# Mutating a minibinder against the resolvase RecU

A phenylalanine sits beside a proline in a loop near the C-terminus of Mycoplasmatota RecU, a Holliday junction resolvase. The site also takes in a helical face and a strand bearing acidic side chains, and the binder facing it is an 84-residue helical miniprotein. All structures and binding effects here are computed, not measured.

Target: MYKNRGMLLETIINQTIDYYTYNHIAFIEKKGLPIKFSNITSKENKLLLSNAFVYKRSTVDYIGCYKGRFIAFEAKSTNESFLASGNIKEHQKNYLKEIDKNGGIAFLIVFFGLYDEFYLLMYSDFMKIESKNQYRYEWIKKIGKRIPLTFPGIIDFLPYIDF

Starting binder: MFSADEIERIFLRFFAILHPDVDPEVYRESKRKAEKVVESDEELKKMFEEAVKIAEEETDPEKKREKARELLVEIYKYLKEKER

The predicted pose of the binder on its target:
């Protein structure tokens, strides 16, 4: 459904967090898939997994450290003027809630493909609109912070968090 | 002349066309969006045609990345020169 838009946003975020690591600004990683498997074999200098499967989804997409603070965030895309309520899973919200509760920095990055715009939305601000079935562009634009796309294809989001 | 917002959107569309790991559906949509924008600017039209040529004809992933990077620099410089 949103696979294509998610890949574009993911590409840009991956470039952005690589930029942070390379320049010693922050260390942020995309979480790997939780995989179970029966065997590991070595072939052509690669480790191959036998009977591998994803046994659950990660609770959030990105985690890391910035100036001693734990960061966790989700990246979501939509081609509509809203983000559907089902796009953000309860497990993801619960994870961000626990990070926020424990003094970490929890937020979302939302890409609106209809408008080609990126927004940062702190978890605490996201919860102010949680009672709706849809997260409308107008609401996210009002309470979030637009992140400009800059050369060479990054969204420098760290200045926009509540630190 | 381009506003800062227009520059960001145009650059995003070229970025998506020129990134070698972009999904085919994202590629088609970005190409379609870019085609409309470049119609009225001859220099951007030339850059669009070059971008499509790189994306569709260059088979060496490393050469494709190098050409894409170089063209994105040219596109961004042009857009910034035309900023309002």
């Amino acid at each position: 459904m949103y696979k294509n838009r998610g890949m574009l946003l993911e590409t840009i975020i991956n470039q952005t967090i690589d930029y942070y690591t390379y320049n010693h600004i922050a260390f942020i990683e995309k979480k790997g898939l939780p995989i179970k498997f029966s065997n590991i074999t070595s072939k052509e200098n690669k480790l191959l997994l036998s009977n591998a499967f994803v046994y659950k989804r990660s609770t959030v997409d990105y985690i890391g450290c910035y100036k001693g603070r734990f960061i966790a965030f989700e990246a979501k895309s939509t081609n509509e003027s809203f983000l559907a309520s089902g796009n953000i899973k309860e497990h993801q919200k619960n994870y961000l809630k626990e990070i926020d509760k424990n003094g970490g920095i929890a937020f979302l990055i939302v890409f609106f493909g209809l408008y080609d715009e990126f927004y940062l939305l702190m978890y605490s601000d996201f919860m102010k609109i949680e009672s709706k079935n849809q997260y409308r562009y107008e609401w996210i634009k009002k309470i979030g912070k637009r992140i400009p796309l800059t050369f060479p294809g990054i969204i420098d989001f760290l200045p926009y968090i509540d630190f | 002349m381009f506003s800062a917002d227009e520059i960001e959107r145009i650059f995003l569309r070229f970025f998506a066309i020129l990134h070698p790991d972009v999904d085919p559906e994202v590629y088609r949509e970005s190409k379609r969006k870019a085609e409309k924008v470049v119609e009225s600017d001859e220099e951007l039209k030339k850059m669009f045609e070059e971008a499509v040529k790189i994306a569709e004809e260059e088979t060496d992933p490393e050469k494709k990345r190098e050409k894409a990077r170089e063209l994105l620099v040219e596109i961004y410089k042009y857009l910034k020169e035309k900023e309002r």

Mutations always refer to the binder. Each mutant is built on and compared with the template, meaning the best design so far.

## The Phe151 loop and the neighboring helix

Taken as a pair, p.Phe11Met and p.Leu72Ile appear to strongly disfavor binding in the model. The binder's Phe11 rests against target Phe151 and Pro152, whereas methionine only grazes target Leu149. Ile72 sits closer to Phe151 than leucine does, but other contacts disappear, including the hydrogen bond from binder Lys33 to the backbone of target Gly113.

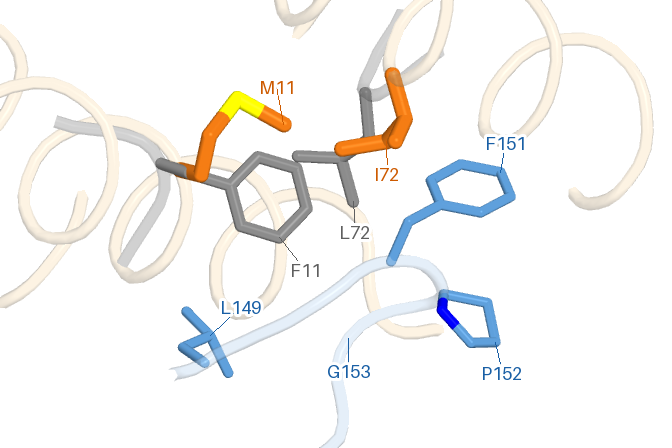
Mutations p.Phe11Met and p.Leu72Ile near target Leu149, Phe151 and Pro152, with old side chains gray, new ones orange and target residues blue. Here and below, any dashes link polar atoms that lie close in one sampled model; the discussion ignores those that don't recur across predictions.

The p.Phe11Val, p.Leu72Tyr mutant's affinity is estimated to be lower than the template's. Valine also gives up target Phe151 and Pro152. Tyr72 reaches both, yet a ring supplied from helix 4 apparently cannot replace the one lost from helix 1.

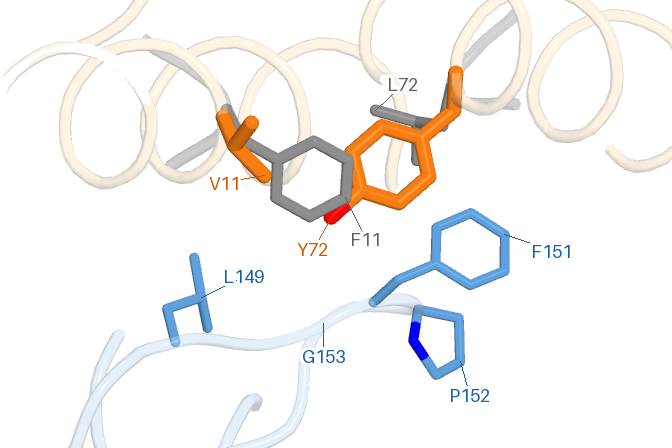
Mutations p.Phe11Val and p.Leu72Tyr near target Phe151 and Pro152.

Combining p.Phe15Met with p.Glu25Gln is worth a look, because it impairs predicted binding. The binder's Phe15 covers target Leu8, Thr11, Ile12, Gln15 and Gly153. The narrower methionine keeps Ile12 and Gly153 and adds Leu149, but leaves the rest. Position 25 has no lasting contact either way, so the missing ring is the likelier cause.

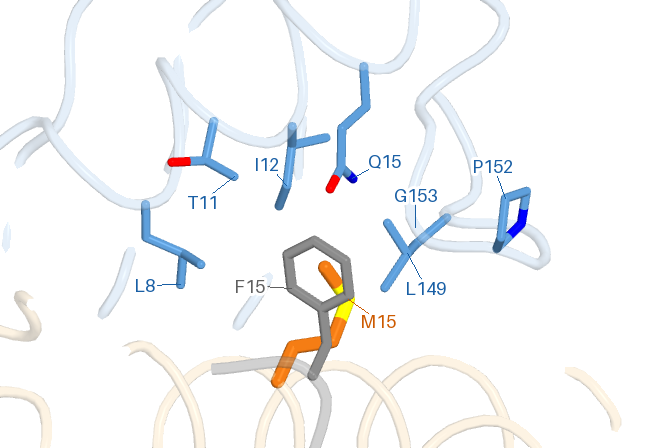
Mutation p.Phe15Met among target Leu8, Thr11, Ile12, Gln15 and Gly153.

## The acidic strand and the Phe151 loop

Next come p.Arg9Glu and p.Lys33Arg. Predicted affinity: much worse. In the template, binder Arg9 and Lys33 form salt bridges with target Glu117 and Asp116, respectively. The mutant cannot be placed reliably, but a glutamate facing those carboxylates would plausibly be repelled.

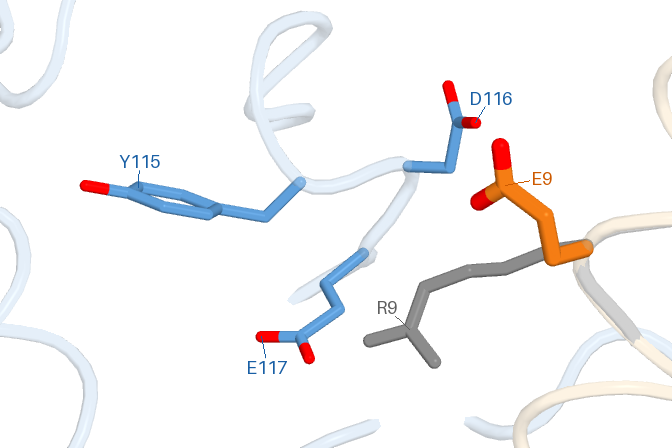
Mutation p.Arg9Glu, overlaid on the template's pose, near target Asp116 and Glu117.

Introduced into the template, p.Phe11Gln and p.Tyr76Trp produce a loss in predicted binding. Polar Gln11 only brushes target Phe151, while Trp76 keeps the tyrosine's contact with it. The lost ring at binder position 11 is again the main suspect.

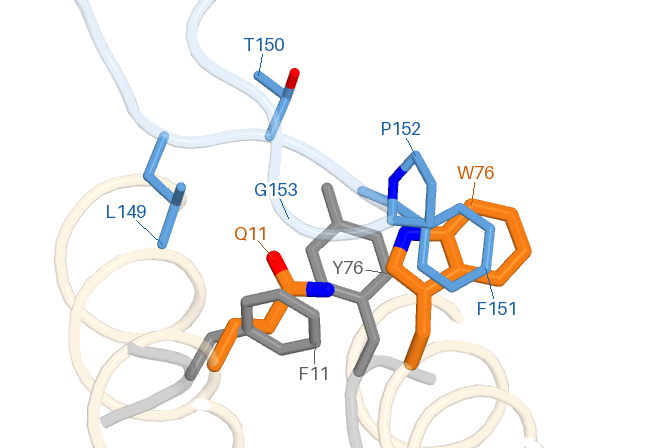
Mutations p.Phe11Gln and p.Tyr76Trp around target Phe151 and Pro152.

Together, p.Phe11Met and p.Arg13Asn appear to strongly disfavor modelled binding. Besides removing the same ring, they take away the charge that pairs binder Arg13 with target Asp116. The resulting pose is too uncertain to divide the blame.

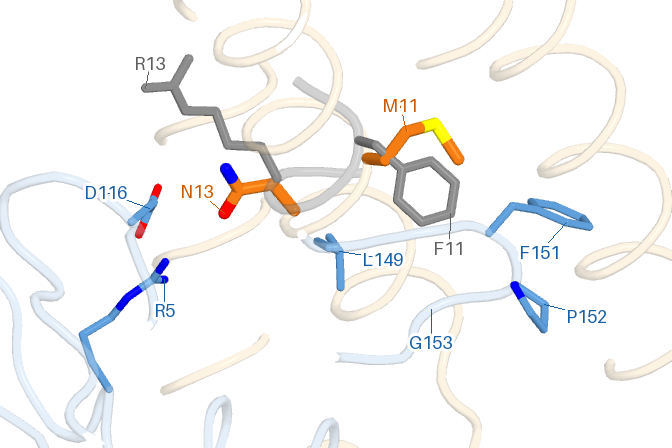
Mutations p.Phe11Met and p.Arg13Asn with target Asp116, Phe151 and Pro152.

## The hydrophobic pocket and its rim

With p.Leu12Ile and p.Glu25Gln, affinity is estimated to be far below the template's, and no dependable pose emerges. The binder's Leu12 nestles among target Leu8, Phe111, Asp116, Phe118 and Leu149. Isoleucine is just as hydrophobic but branches nearer the backbone, so this pocket may be selective about shape.

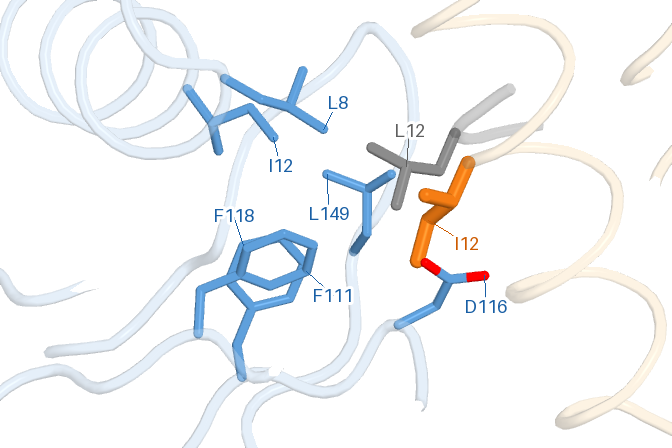
Mutation p.Leu12Ile among target Leu8, Phe111, Phe118 and Leu149.

The pairing of p.Leu12Asn and p.Asp23His deserves a look, as it severely impairs predicted binding. Binder Asp23 only skims target Asn4, so position 12 is the likelier culprit. The placement is unreliable, but burying an amide among hydrocarbon side chains is usually costly.

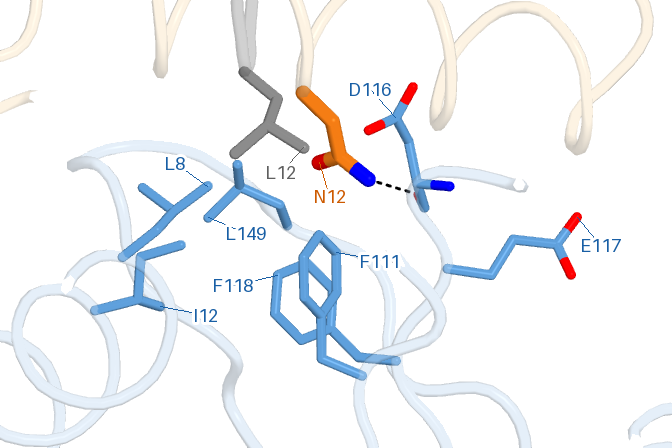
Mutation p.Leu12Asn among target Leu8, Phe111, Phe118 and Leu149.

Now for p.Glu8Val with p.Asp23Glu. Computed affinity: sharply reduced. The binder's Glu8 forms a salt bridge with target Arg146 and lies against Pro148. Valine cannot supply that charge, which may explain why the model finds no convincing arrangement.

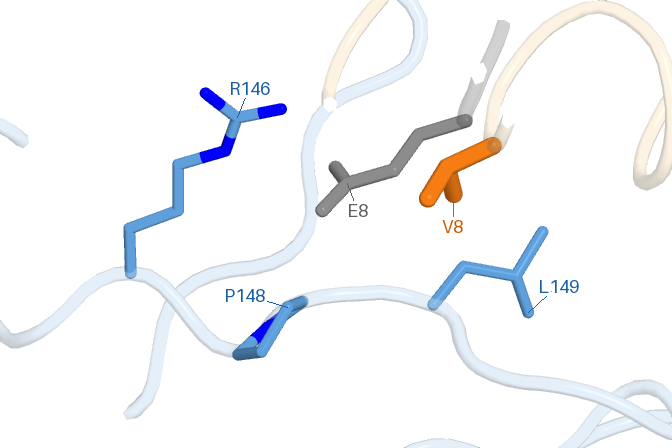
Mutation p.Glu8Val, overlaid on the template's pose, near target Arg146 and Pro148.

Putting p.Arg9Thr, p.Leu12Phe and p.Ala16Asn into the template produces a large predicted loss in binding. They remove the charge facing target Glu117, enlarge the pocket residue and put a polar group beside target Leu8. Any could hurt, and the docking is too uncertain to say which does.

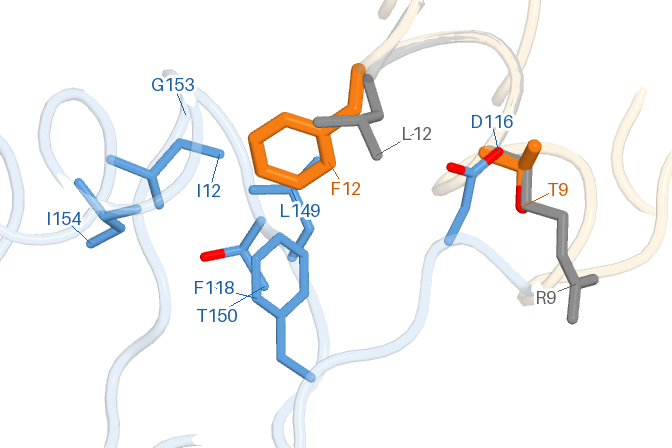
Mutations p.Leu12Phe and p.Arg9Thr, overlaid on the template's pose, near target Asp116, Phe118 and Leu149.

Taken together, p.Glu8Lys and p.His19Tyr appear to weigh heavily against predicted binding. Lysine would confront target Arg146 with a like charge, and tyrosine replaces a histidine that touches target Thr11 and hydrogen-bonds to Gln15. With no trustworthy pose, repulsion is only a reasonable guess.

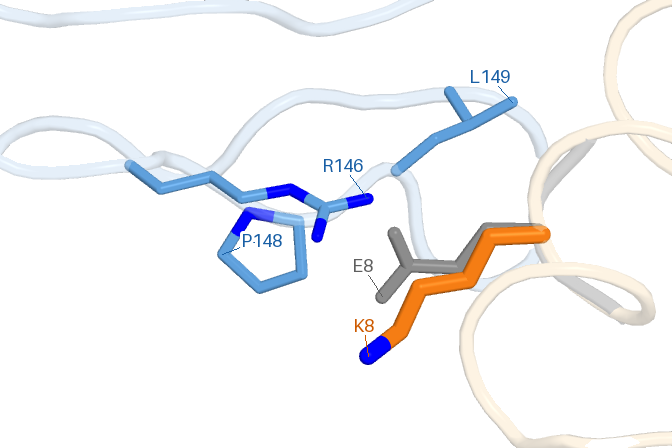
Mutation p.Glu8Lys near target Arg146, Pro148 and Leu149.

The p.Leu12Met, p.Lys33Arg, p.Leu72Phe mutant's affinity is estimated to be lower than the template's. Flexible Met12 keeps most of the pocket but loses target Leu8. Arg33 retains the salt bridge to target Asp116 but drops the hydrogen bond to Gly113. Phe72 gains contact with target Phe151 and Pro152, apparently too little to compensate.

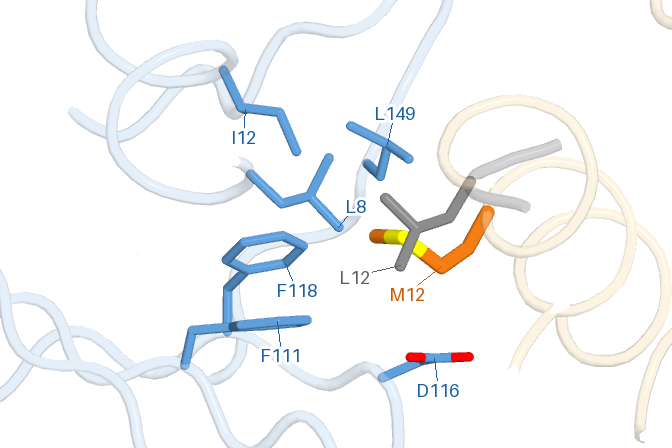
Mutation p.Leu12Met among target Leu8, Phe111, Phe118 and Leu149.

Also worth a look are p.Ala16Ser and p.Asp21Ser, which together greatly impair predicted binding. Binder Ala16 touches target Leu8, while Asp21 has no persistent partner. A hydroxyl may suit that leucine poorly, but the complex is not reliably modelled, and the contacts do not explain so large a drop.

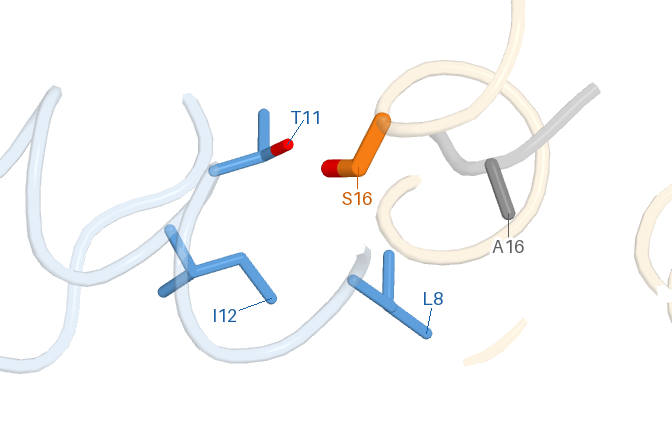
Mutation p.Ala16Ser, overlaid on the template's pose, near target Leu8, Thr11 and Ile12.

## Around the edges of the pocket

Next are p.Asp23Ser and p.Val73Thr. Predicted affinity: improved. Where aspartate skims target Asn4, Ser23 settles against Met7, and Thr73 keeps valine's contact with target Phe151. A small, neutral residue may let the binder's loop approach more closely, though neither mutation is tested alone. This mutant becomes the template.

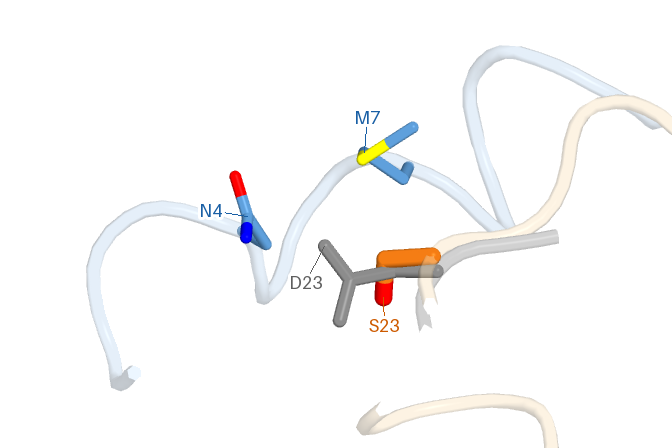
Mutation p.Asp23Ser near target Asn4 and Met7.

Introduced into this template, p.Arg9Phe and p.Leu12Glu produce a large loss in computed binding. The first removes the salt bridge to target Glu117, and the second would bury a carboxylate in the hydrophobic pocket beside target Asp116. Both look unfavorable, though the model offers no firm pose to inspect.

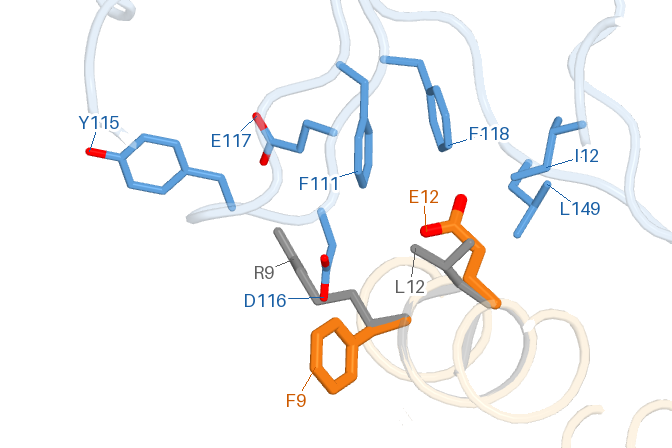
Mutations p.Leu12Glu and p.Arg9Phe, overlaid on the template's pose, near target Phe111, Asp116, Glu117 and Leu149.

As a set, p.Arg13Tyr, p.His19Arg and p.Arg69Phe appear to favor binding in the model. Tyr13 trades a salt bridge with target Asp116 for a hydrogen bond and close packing. Arg19 keeps target Thr11 and adds a hydrogen bond to Gln15, which histidine no longer makes in this template. Phe69 reaches target Phe151 from a previously idle position. The credit cannot be split, and all three carry forward.

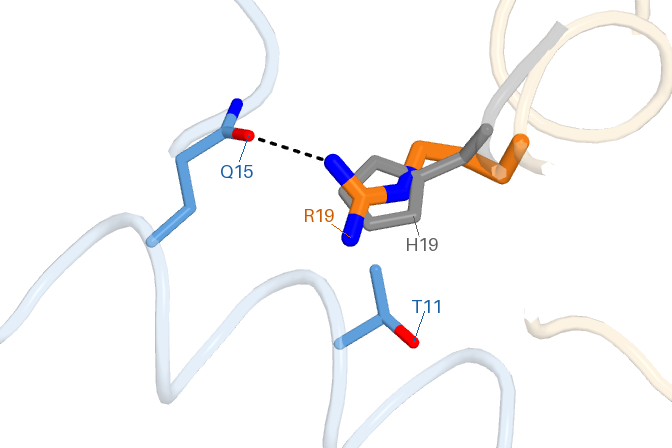
Mutation p.His19Arg near target Thr11 and Gln15.

The p.Arg9Lys, p.Ala68Gly mutant's affinity is estimated to be higher than the template's. Lys9 preserves arginine's salt bridge to target Glu117 and hydrogen bond to the Tyr115 backbone, and adds packing against Asp116 and Glu117. Binder Leu12 regains target Phe118, although Phe15 and Arg19 lose target Gln15 and Thr11, respectively. Lysine may fit more snugly, but Gly68, while off the interface, could also contribute. Both join the template.

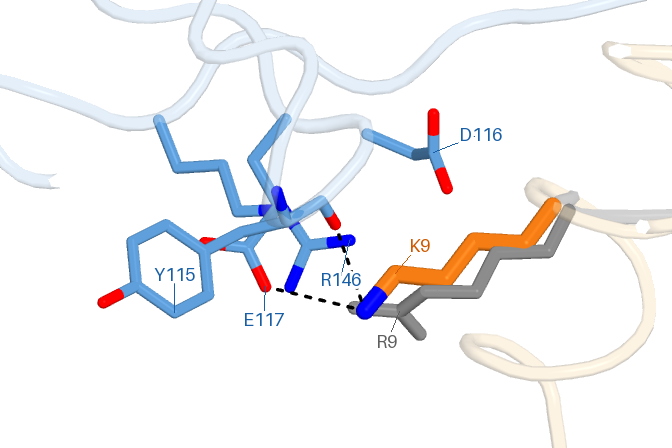
Mutation p.Arg9Lys near target Tyr115, Asp116, Glu117 and Arg146.

The combination of p.Tyr13Leu and p.Leu72Tyr merits a look, because it badly impairs predicted binding. Leu13 cannot hydrogen-bond to target Asp116 and scarcely reaches it, and binder Lys33 loses its packing there too. Tyr72 adds packing against target Phe151 and Pro152, plus hydrogen bonds to the Pro152 and Gly153 backbone. The losses at Asp116 may outweigh these gains, or Tyr72 may itself be unhelpful.

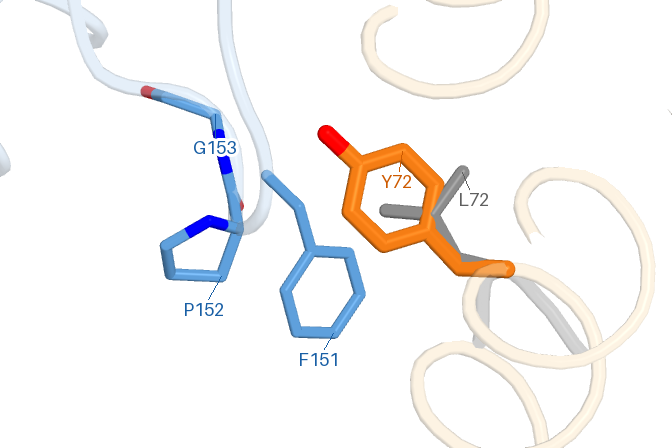
Mutation p.Leu72Tyr near target Phe151, Pro152 and Gly153.

## The whole interface

The best design carries p.Arg9Lys, p.Arg13Tyr, p.His19Arg, p.Asp23Ser, p.Ala68Gly, p.Arg69Phe and p.Val73Thr. It is predicted to bind far better than the starting binder, with a confidently modelled interface.

Final binder: MFSADEIEKIFLYFFAILRPDVSPEVYRESKRKAEKVVESDEELKKMFEEAVKIAEEETDPEKKREKGFELLTEIYKYLKEKER

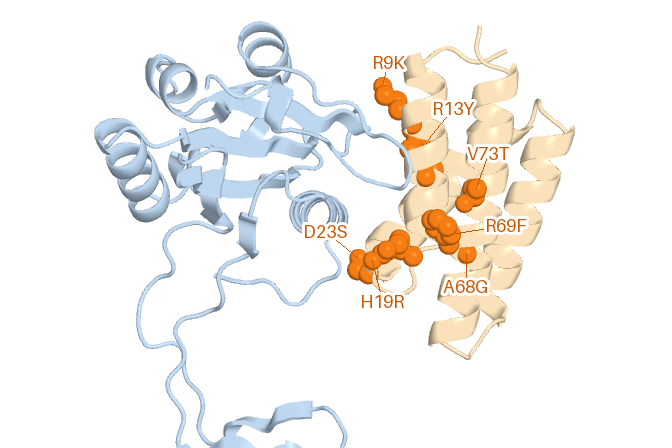
The final complex, with the target pale blue, the binder pale orange and side chains that differ from the start as orange spheres.

The predictions favor a conserved hydrophobic face on the binder's first helix: Phe11 against target Phe151 and Pro152, Leu12 in the pocket by target Phe111 and Phe118, and Phe15 and Ala16 over target Leu8. Every mutant altering these fares worse, although each carries other mutations too.

Around that core, they favor an acid at binder position 8 for target Arg146, lysines at 9 and 33 for target Glu117 and Asp116, and a hydrogen-bond donor such as tyrosine at 13. At the edges, the preferred binder has Arg19 reaching target Gln15, a small Ser23 now bonded backbone to backbone with target Gly6, and Phe69, Thr73 and Tyr76 around target Phe151.

The predictions argue against reversing the charges at binder positions 8 and 9, making 12 or 16 polar, and giving up core contacts for extra ones at 72, which never yield a net gain in these mutants.